Student: The target is zeta toxin from Bacteroidota, possibly just one domain of it: MLVFWLNSEELAISRVETRVKEGGHHIPEDVIRRRYKSGLKNFFNLYLAKVDNWLFVNNSGDTYEIIAEGALKEETISNVEQWEDLKRNYYGN
The starting nanobody, numbered sequentially along the chain, is: QVQLQESGGGLVQAGGSLRLSCTYSGQTSGIYSMGWFRQAPGKERETVATIRMLSGITQYADAVKGRFTISRDNAKDTVYLEMNSLKPEDTAVYYCASLSLRYLETGALNWGQGTQVTVSS

The predicted pose of the binder on its target:
Amino acid sequence: MLVFWLNSEELAISRVETRVKEGGHHIPEDVIRRRYKSGLKNFFNLYLAKVDNWLFVNNSGDTYEIIAEGALKEETISNVEQWEDLKRNYYGN
Amino acid sequence: QVQLQESGGGLVQAGGSLRLSCTYSGQTSGIYSMGWFRQAPGKERETVATIRMLSGITQYADAVKGRFTISRDNAKDTVYLEMNSLKPEDTAVYYCASLSLRYLETGALNWGQGTQVTVSS
Repeated sequence: MLVFWLNSEELAISRVETRVKEGGHHIPEDVIRRRYKSGLKNFFNLYLAKVDNWLFVNNSGDTYEIIAEGALKEETISNVEQWEDLKRNYYGN
Repeated sequence: QVQLQESGGGLVQAGGSLRLSCTYSGQTSGIYSMGWFRQAPGKERETVATIRMLSGITQYADAVKGRFTISRDNAKDTVYLEMNSLKPEDTAVYYCASLSLRYLETGALNWGQGTQVTVSS
């Protein structure tokens, strides 16, 4: 399971807007915000415990940054501050 | 762009040991895995060993299991191949390669220039 994370809802809206200009389907802003939140809540509360292999990637900048990986029933964390912030916001909520 | 520089090749007697190094630089935050590959004259390039850059999960070709060890030193931005119990059939040019997340679906690799390993009997 590969997760490309954008570090704000505003960035997610901006990326969808760019895709629409390139010929993609329009998605209302409120739908984007709901999908962003529910996607992260589902990952932390449902998939994290059930999926054997996953990679969580910050795709907010010009380059990818690997935040965390789950493999062999172990978590390996590269960016502790971002990972803890994500868990505070979405885990158990 | 990721830049790769191999070193540590040379001439060694059968049964000997050698350590290869691969220093990586540039846009390295997106590297998913790195590996060592080798190509003997007249043969196709083959996978020797790979390592996932975050988890440290390794894989080895059957021909080198128990003799070769791949590892990473995060502080030095370097991946190593420790080669022990070397055999003449290990003679090849050894290449370092990286797999960036950008190319994960295609498997397209970024290659170093290679370093010669020659094992004499």

Tutor: All structures and binding effects here are computed predictions, not laboratory measurements.

Student: Is L54->I, in the binder's CDR2, an improvement or a regression for binding?

Tutor: The starting design has no reliable pose, so L54 has no assignable contacts. The edit is a predicted regression. Moving the side chain's branch toward the backbone leaves the pose unresolved.

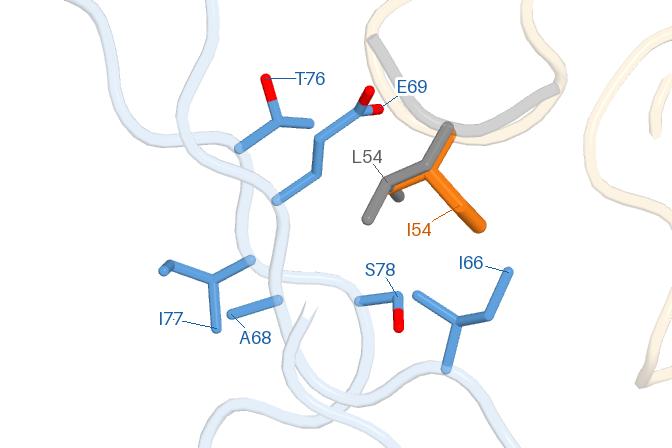
L54->I near target I66, E69, T76 and S78, with the old side chain gray, the new one orange and target residues blue. The close-ups each come from a single predicted structure, whose polar contacts are dashed; the text follows the consensus of the predictions, so the two can differ.

Student: Would L54->Q outcompete the running best, which is still the starting design?

Tutor: No, it is predicted to lose. The pose stays uncertain, so I can only guess that a polar amide suits this position poorly.

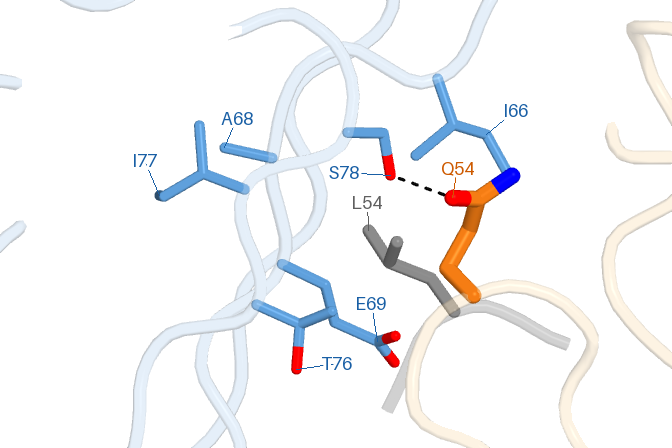
L54->Q with target I66, E69, T76 and S78.

Student: Which direction does binding move with L54->T?

Tutor: Downward, in the prediction. Threonine is smaller than leucine and carries a hydroxyl, but no dependable placement emerges.

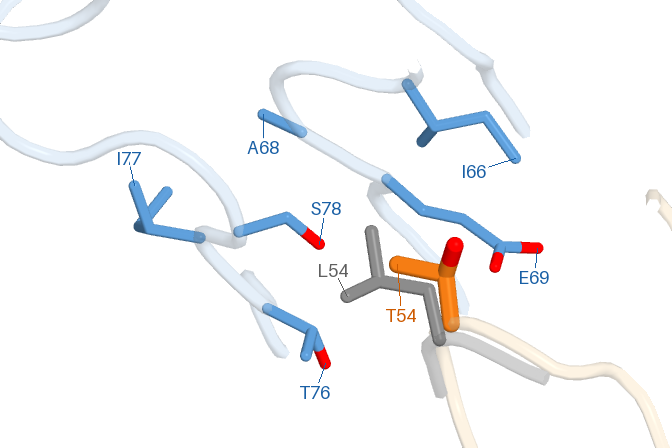
L54->T beside target I66, E69, T76 and S78.

Student: In CDR3, R102 has no known partner. Is R102->F an improvement or a regression?

Tutor: A predicted regression. An aromatic ring replaces a flexible, charged chain, and without a trustworthy pose I cannot say which difference matters.

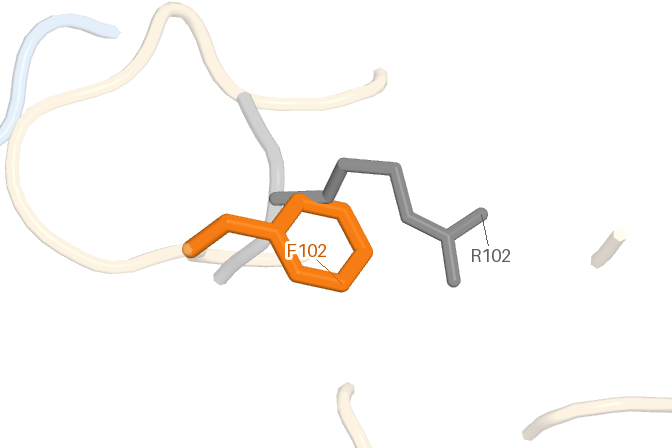
R102->F, with the old binder laid onto the new pose and no target residue close enough to draw.

Student: G30 in CDR1 is also unplaced. Would G30->F beat the running best?

Tutor: No, it is expected to lose, and the pose remains unsettled. Glycine allows backbone shapes that other residues resist, which this loop may need.

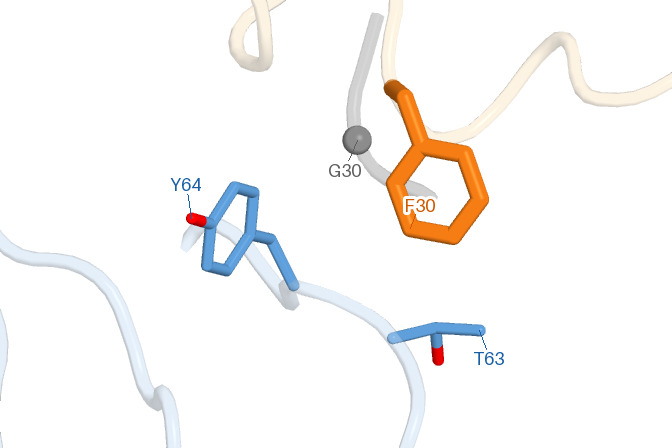
G30->F near target T63 and Y64.

Student: Which way does binding move with L104->R, at another CDR3 position without established contacts?

Tutor: Downward, as modelled. The edit puts a charge in place of a hydrophobic side chain, but there is no credible interface to explain the loss.

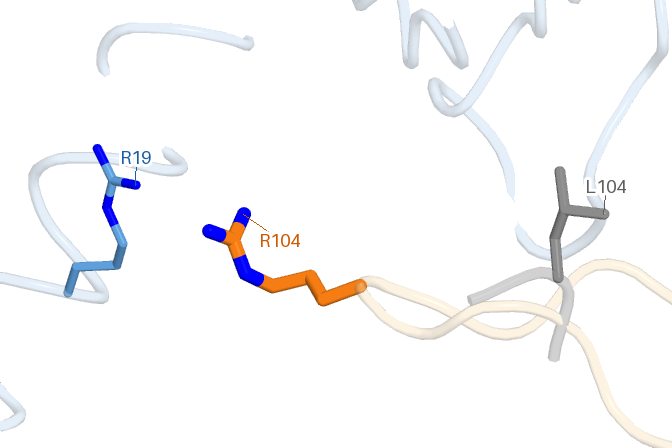
L104->R with target R19, the old binder laid onto the new pose.

Student: Is S29->K an improvement or a regression, given that S29 in CDR1 has no defined partner?

Tutor: Neither; it is predicted to perform on par. The long, positive side chain seems tolerated but does not settle the pose, so serine stays.

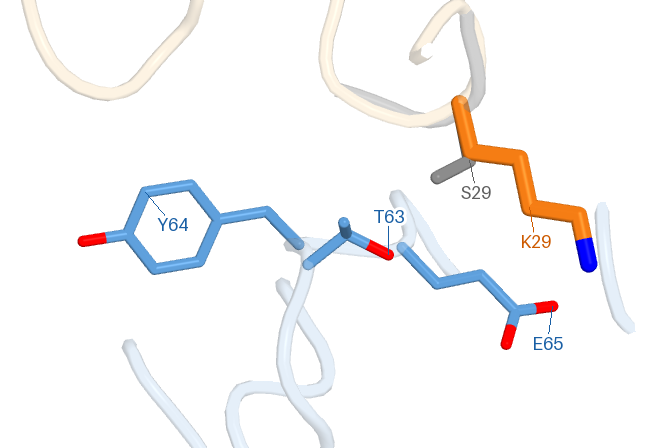
S29->K alongside target T63, Y64 and E65.

Student: R52 in CDR2 has no assigned contacts either. Would R52->K outcompete the running best?

Tutor: No, the prediction has it losing, again without a firm pose. The charge is conserved, so arginine's reach or its broader hydrogen-bonding group may matter.

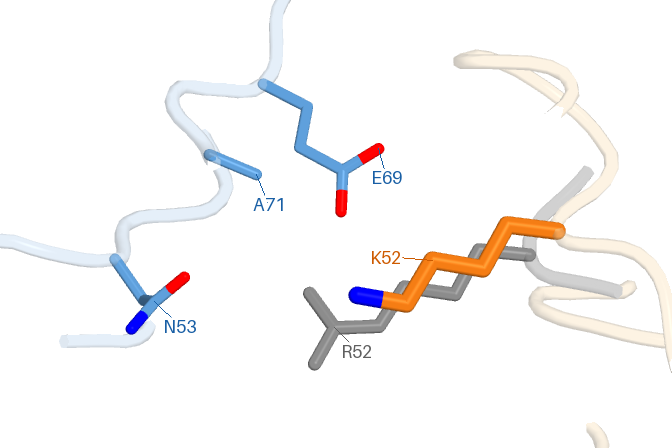
R52->K with target N53, E69 and A71.

Student: Back at the unplaced L54, where does L54->N take binding?

Tutor: Downward, by prediction, and the placement is still unclear. Asparagine is close to leucine in shape, so its polarity is a possible cause.

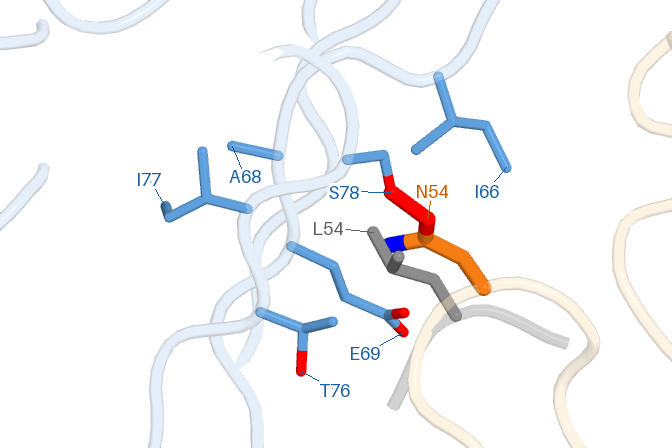
L54->N near target I66, E69, T76 and S78.

Student: Its binder neighbour S55 also lacks a known partner. Is S55->H an improvement or a regression?

Tutor: A computed regression. A ring may be too bulky where a small hydroxyl sits, though no reliable pose confirms that.

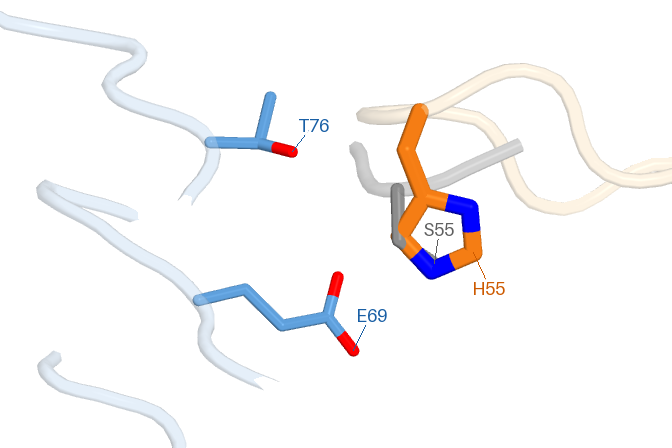
S55->H beside target E69 and T76.

Student: Would L54->V outcompete the running best, where the leucine still has no defined contacts?

Tutor: Yes, it is predicted to win, and it becomes the running best. A credible pose appears, with V54 resting against target I66, E69, T76 and S78 on the target's strands and an adjoining loop. I infer that this spot wants something both small and nonpolar. Leucine and isoleucine are one carbon larger, threonine has valine's shape but is polar, and both amides are polar too.

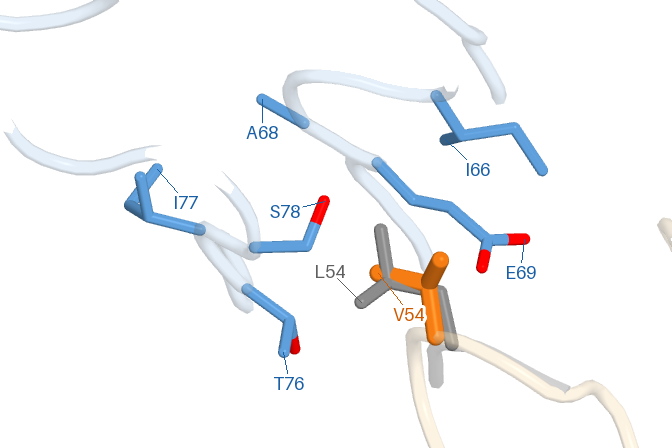
L54->V with target I66, E69, T76 and S78.

Student: Starting from that valine and its contacts with target I66, E69, T76 and S78, which direction does binding move with V54->F?

Tutor: Steeply downward, in the prediction. The pose becomes unreliable again. Phenylalanine is hydrophobic but much larger, which supports the idea of a tight size limit.

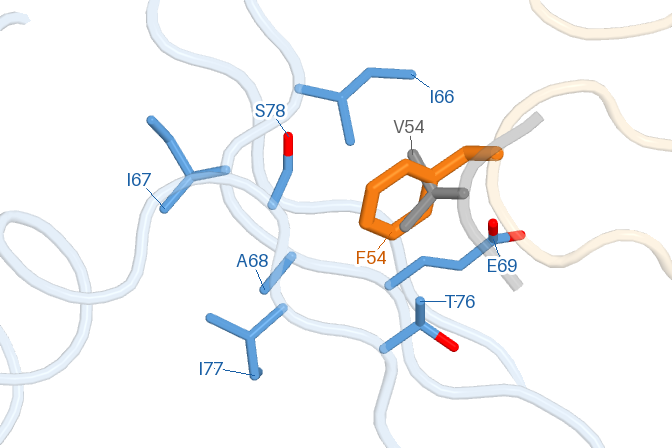
V54->F among target I66, I67, E69, T76 and S78.

Student: Binder I31 in CDR1 only grazes target I66. Is I31->M an improvement or a regression?

Tutor: Neither; the predicted binding is about level. Methionine makes the same glancing contact, so this side chain probably contributes little to the interface. Isoleucine stays.

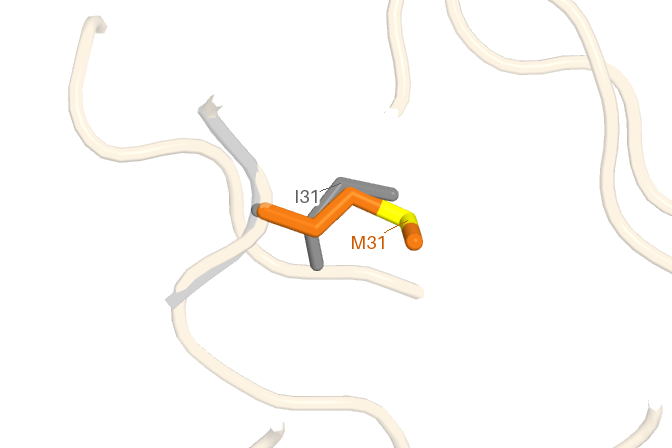
I31->M, with no target residue near enough to be drawn.

Student: Binder L101 in CDR3 lies against target L55, V57, Y64 and I66. Would L101->V outcompete the running best?

Tutor: Yes, by a wide predicted margin, and it joins V54 in the running best. V101 keeps target V57 and I66 and picks up F4, while the contacts with L55 and Y64 drop away. The patch is hydrophobic and suits either residue chemically. The shorter valine may let the loop sit closer, or its branching near the backbone may steady the loop.

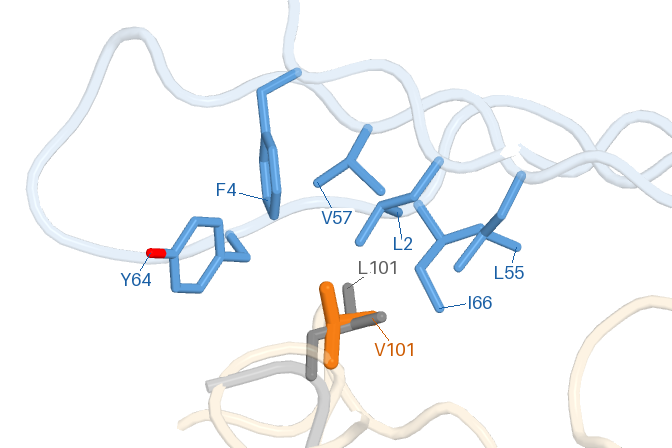
L101->V with target F4, L55, V57, Y64 and I66.

Student: In this pose, binder G30 makes a backbone-to-backbone hydrogen bond with target Y64. Which way does binding move with G30->Y?

Tutor: Sharply downward, as computed. Tyrosine touches target T63 and Y64, but the backbone bond is gone. A side chain here probably disturbs the close approach of the two main chains, and the added packing does not make up for it.

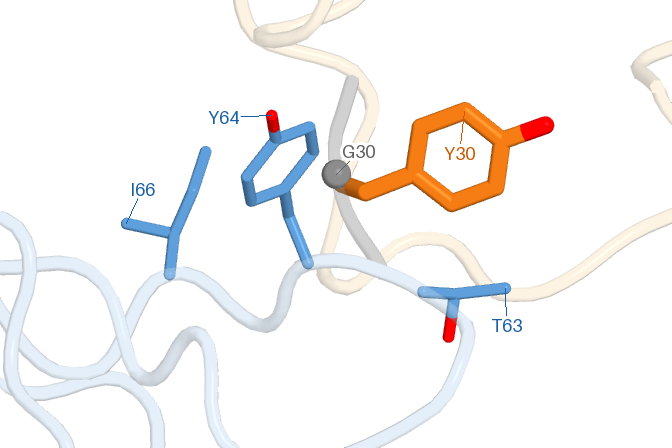
G30->Y near target T63, Y64 and I66.

Student: Binder S29 hydrogen-bonds to the backbone of target Y64, leans on E65 and pairs its own backbone with that of I66. Is S29->R an improvement or a regression?

Tutor: A predicted improvement, and it is carried forward. R29 gives up the bond to Y64 but keeps the E65 contact and the backbone pairing. Meanwhile binder V101 shifts onto target Y64 and away from F4 and I66.

A positive charge near the acidic E65 could help, but no salt bridge appears, so the contacts do not fully explain the gain. Lysine makes no clear difference in the starting design, so either arginine itself or the settled pose may be needed.

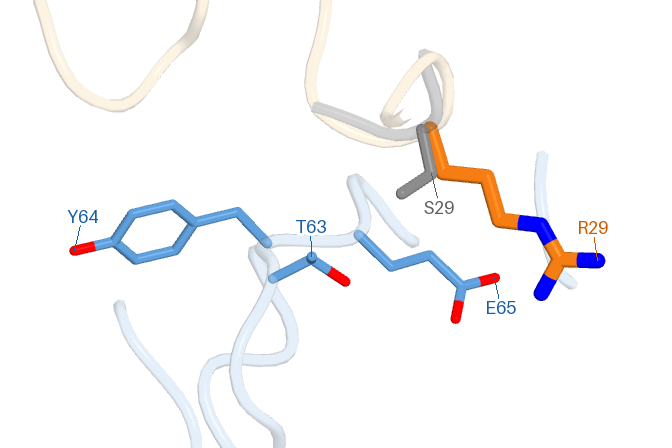
S29->R beside target T63, Y64 and E65.

Student: Binder L104 just brushes target L55. Would L104->F outcompete the running best?

Tutor: No, it is expected to lose. F104 reaches target L2, binder V101 regains F4 and I66, and binder E105 forms a hydrogen bond to target Y64. These additions do not explain a loss, though the ring might push CDR3 into a less favorable shape.

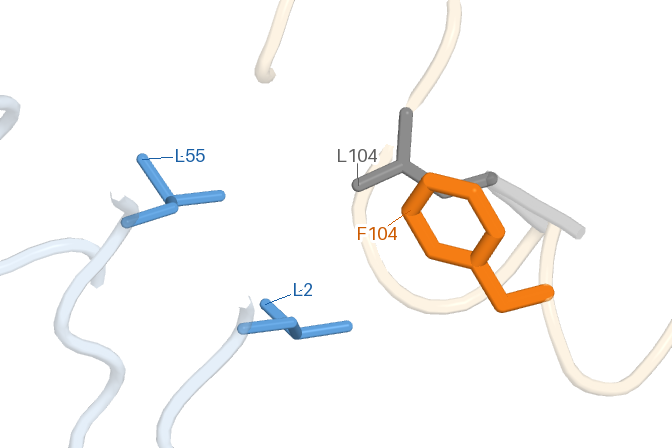
L104->F with target L2 and L55.

Student: From that same light touch on target L55, which direction does binding move with L104->V?

Tutor: Nowhere; the prediction stays about flat, and leucine is kept. V104 has no lasting contact with the target. Binder V101 regains target I66, while binder S55 stops packing against target E69. Position 104 seems to add little directly, tolerating a smaller aliphatic residue better than arginine or phenylalanine.

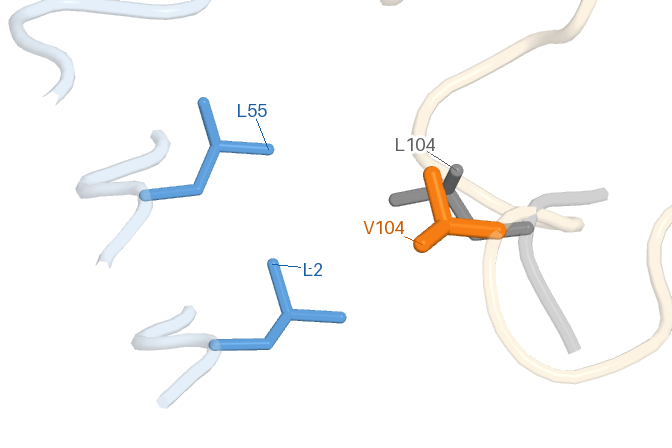
L104->V near target L2 and L55.

Student: Binder G30 still has its backbone bond to target Y64. Is G30->V an improvement or a regression?

Tutor: A large predicted regression. V30 rests against Y64 and binder V101 regains target F4, but the backbone bond is lost. With phenylalanine, tyrosine and valine all faring worse, the likeliest reading is that this position needs glycine's flexibility or its lack of a side chain.

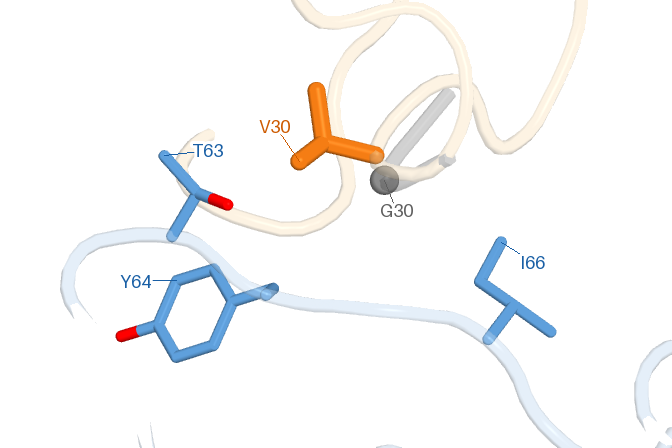
G30->V with target T63, Y64 and I66.

Student: Which design is the best overall?

Tutor: The one carrying S29->R + L54->V + L101->V: QVQLQESGGGLVQAGGSLRLSCTYSGQTRGIYSMGWFRQAPGKERETVATIRMVSGITQYADAVKGRFTISRDNAKDTVYLEMNSLKPEDTAVYYCASLSVRYLETGALNWGQGTQVTVSS

It is predicted to bind far better than the starting design, with moderate confidence in the modelled interface.

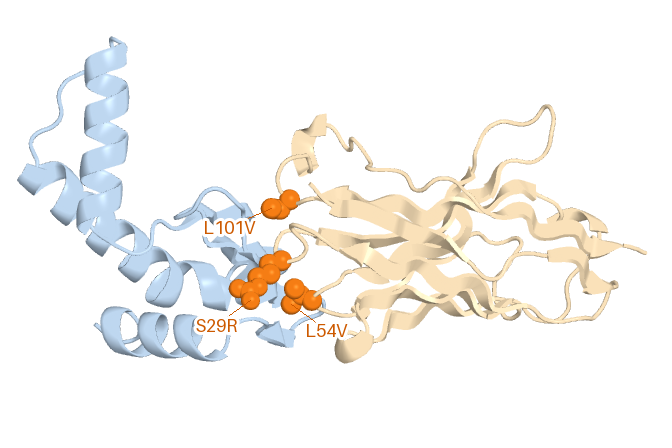
The whole final complex, with the target pale blue, the binder pale orange and the side chains that differ from the start as orange spheres.

Student: What does this target want from a binder?

Tutor: The predictions favor compact hydrophobic side chains at two places. Valine at binder position 54 fits against target I66, E69, T76 and S78, and valine at 101 lies on target L55, V57 and Y64.

They also favor backbone pairing through CDR1, with binder R29 bonded to target I66 and binder G30 to target Y64. Arginine at 29 additionally rests on target E65.

Target E69 is the polar anchor, taking a salt bridge from binder R52 and hydrogen bonds from binder S55. That may be why lysine at 52 and histidine at 55 fare worse, although both edits come before any reliable pose.

Around these, binder R102 lies against target Y64, and phenylalanine there is disfavored in the starting design. Binder Q27, Y32 and I57 touch target T63, L55 and L72 respectively, but no edit tests them. Binder positions 31 and 104 look peripheral.

The predictions argue against larger or polar residues at 54, replacing the glycine at 30, and arginine or phenylalanine at 104. Here they reward a compact fit and intact backbone bonds more than extra contacts from bigger side chains.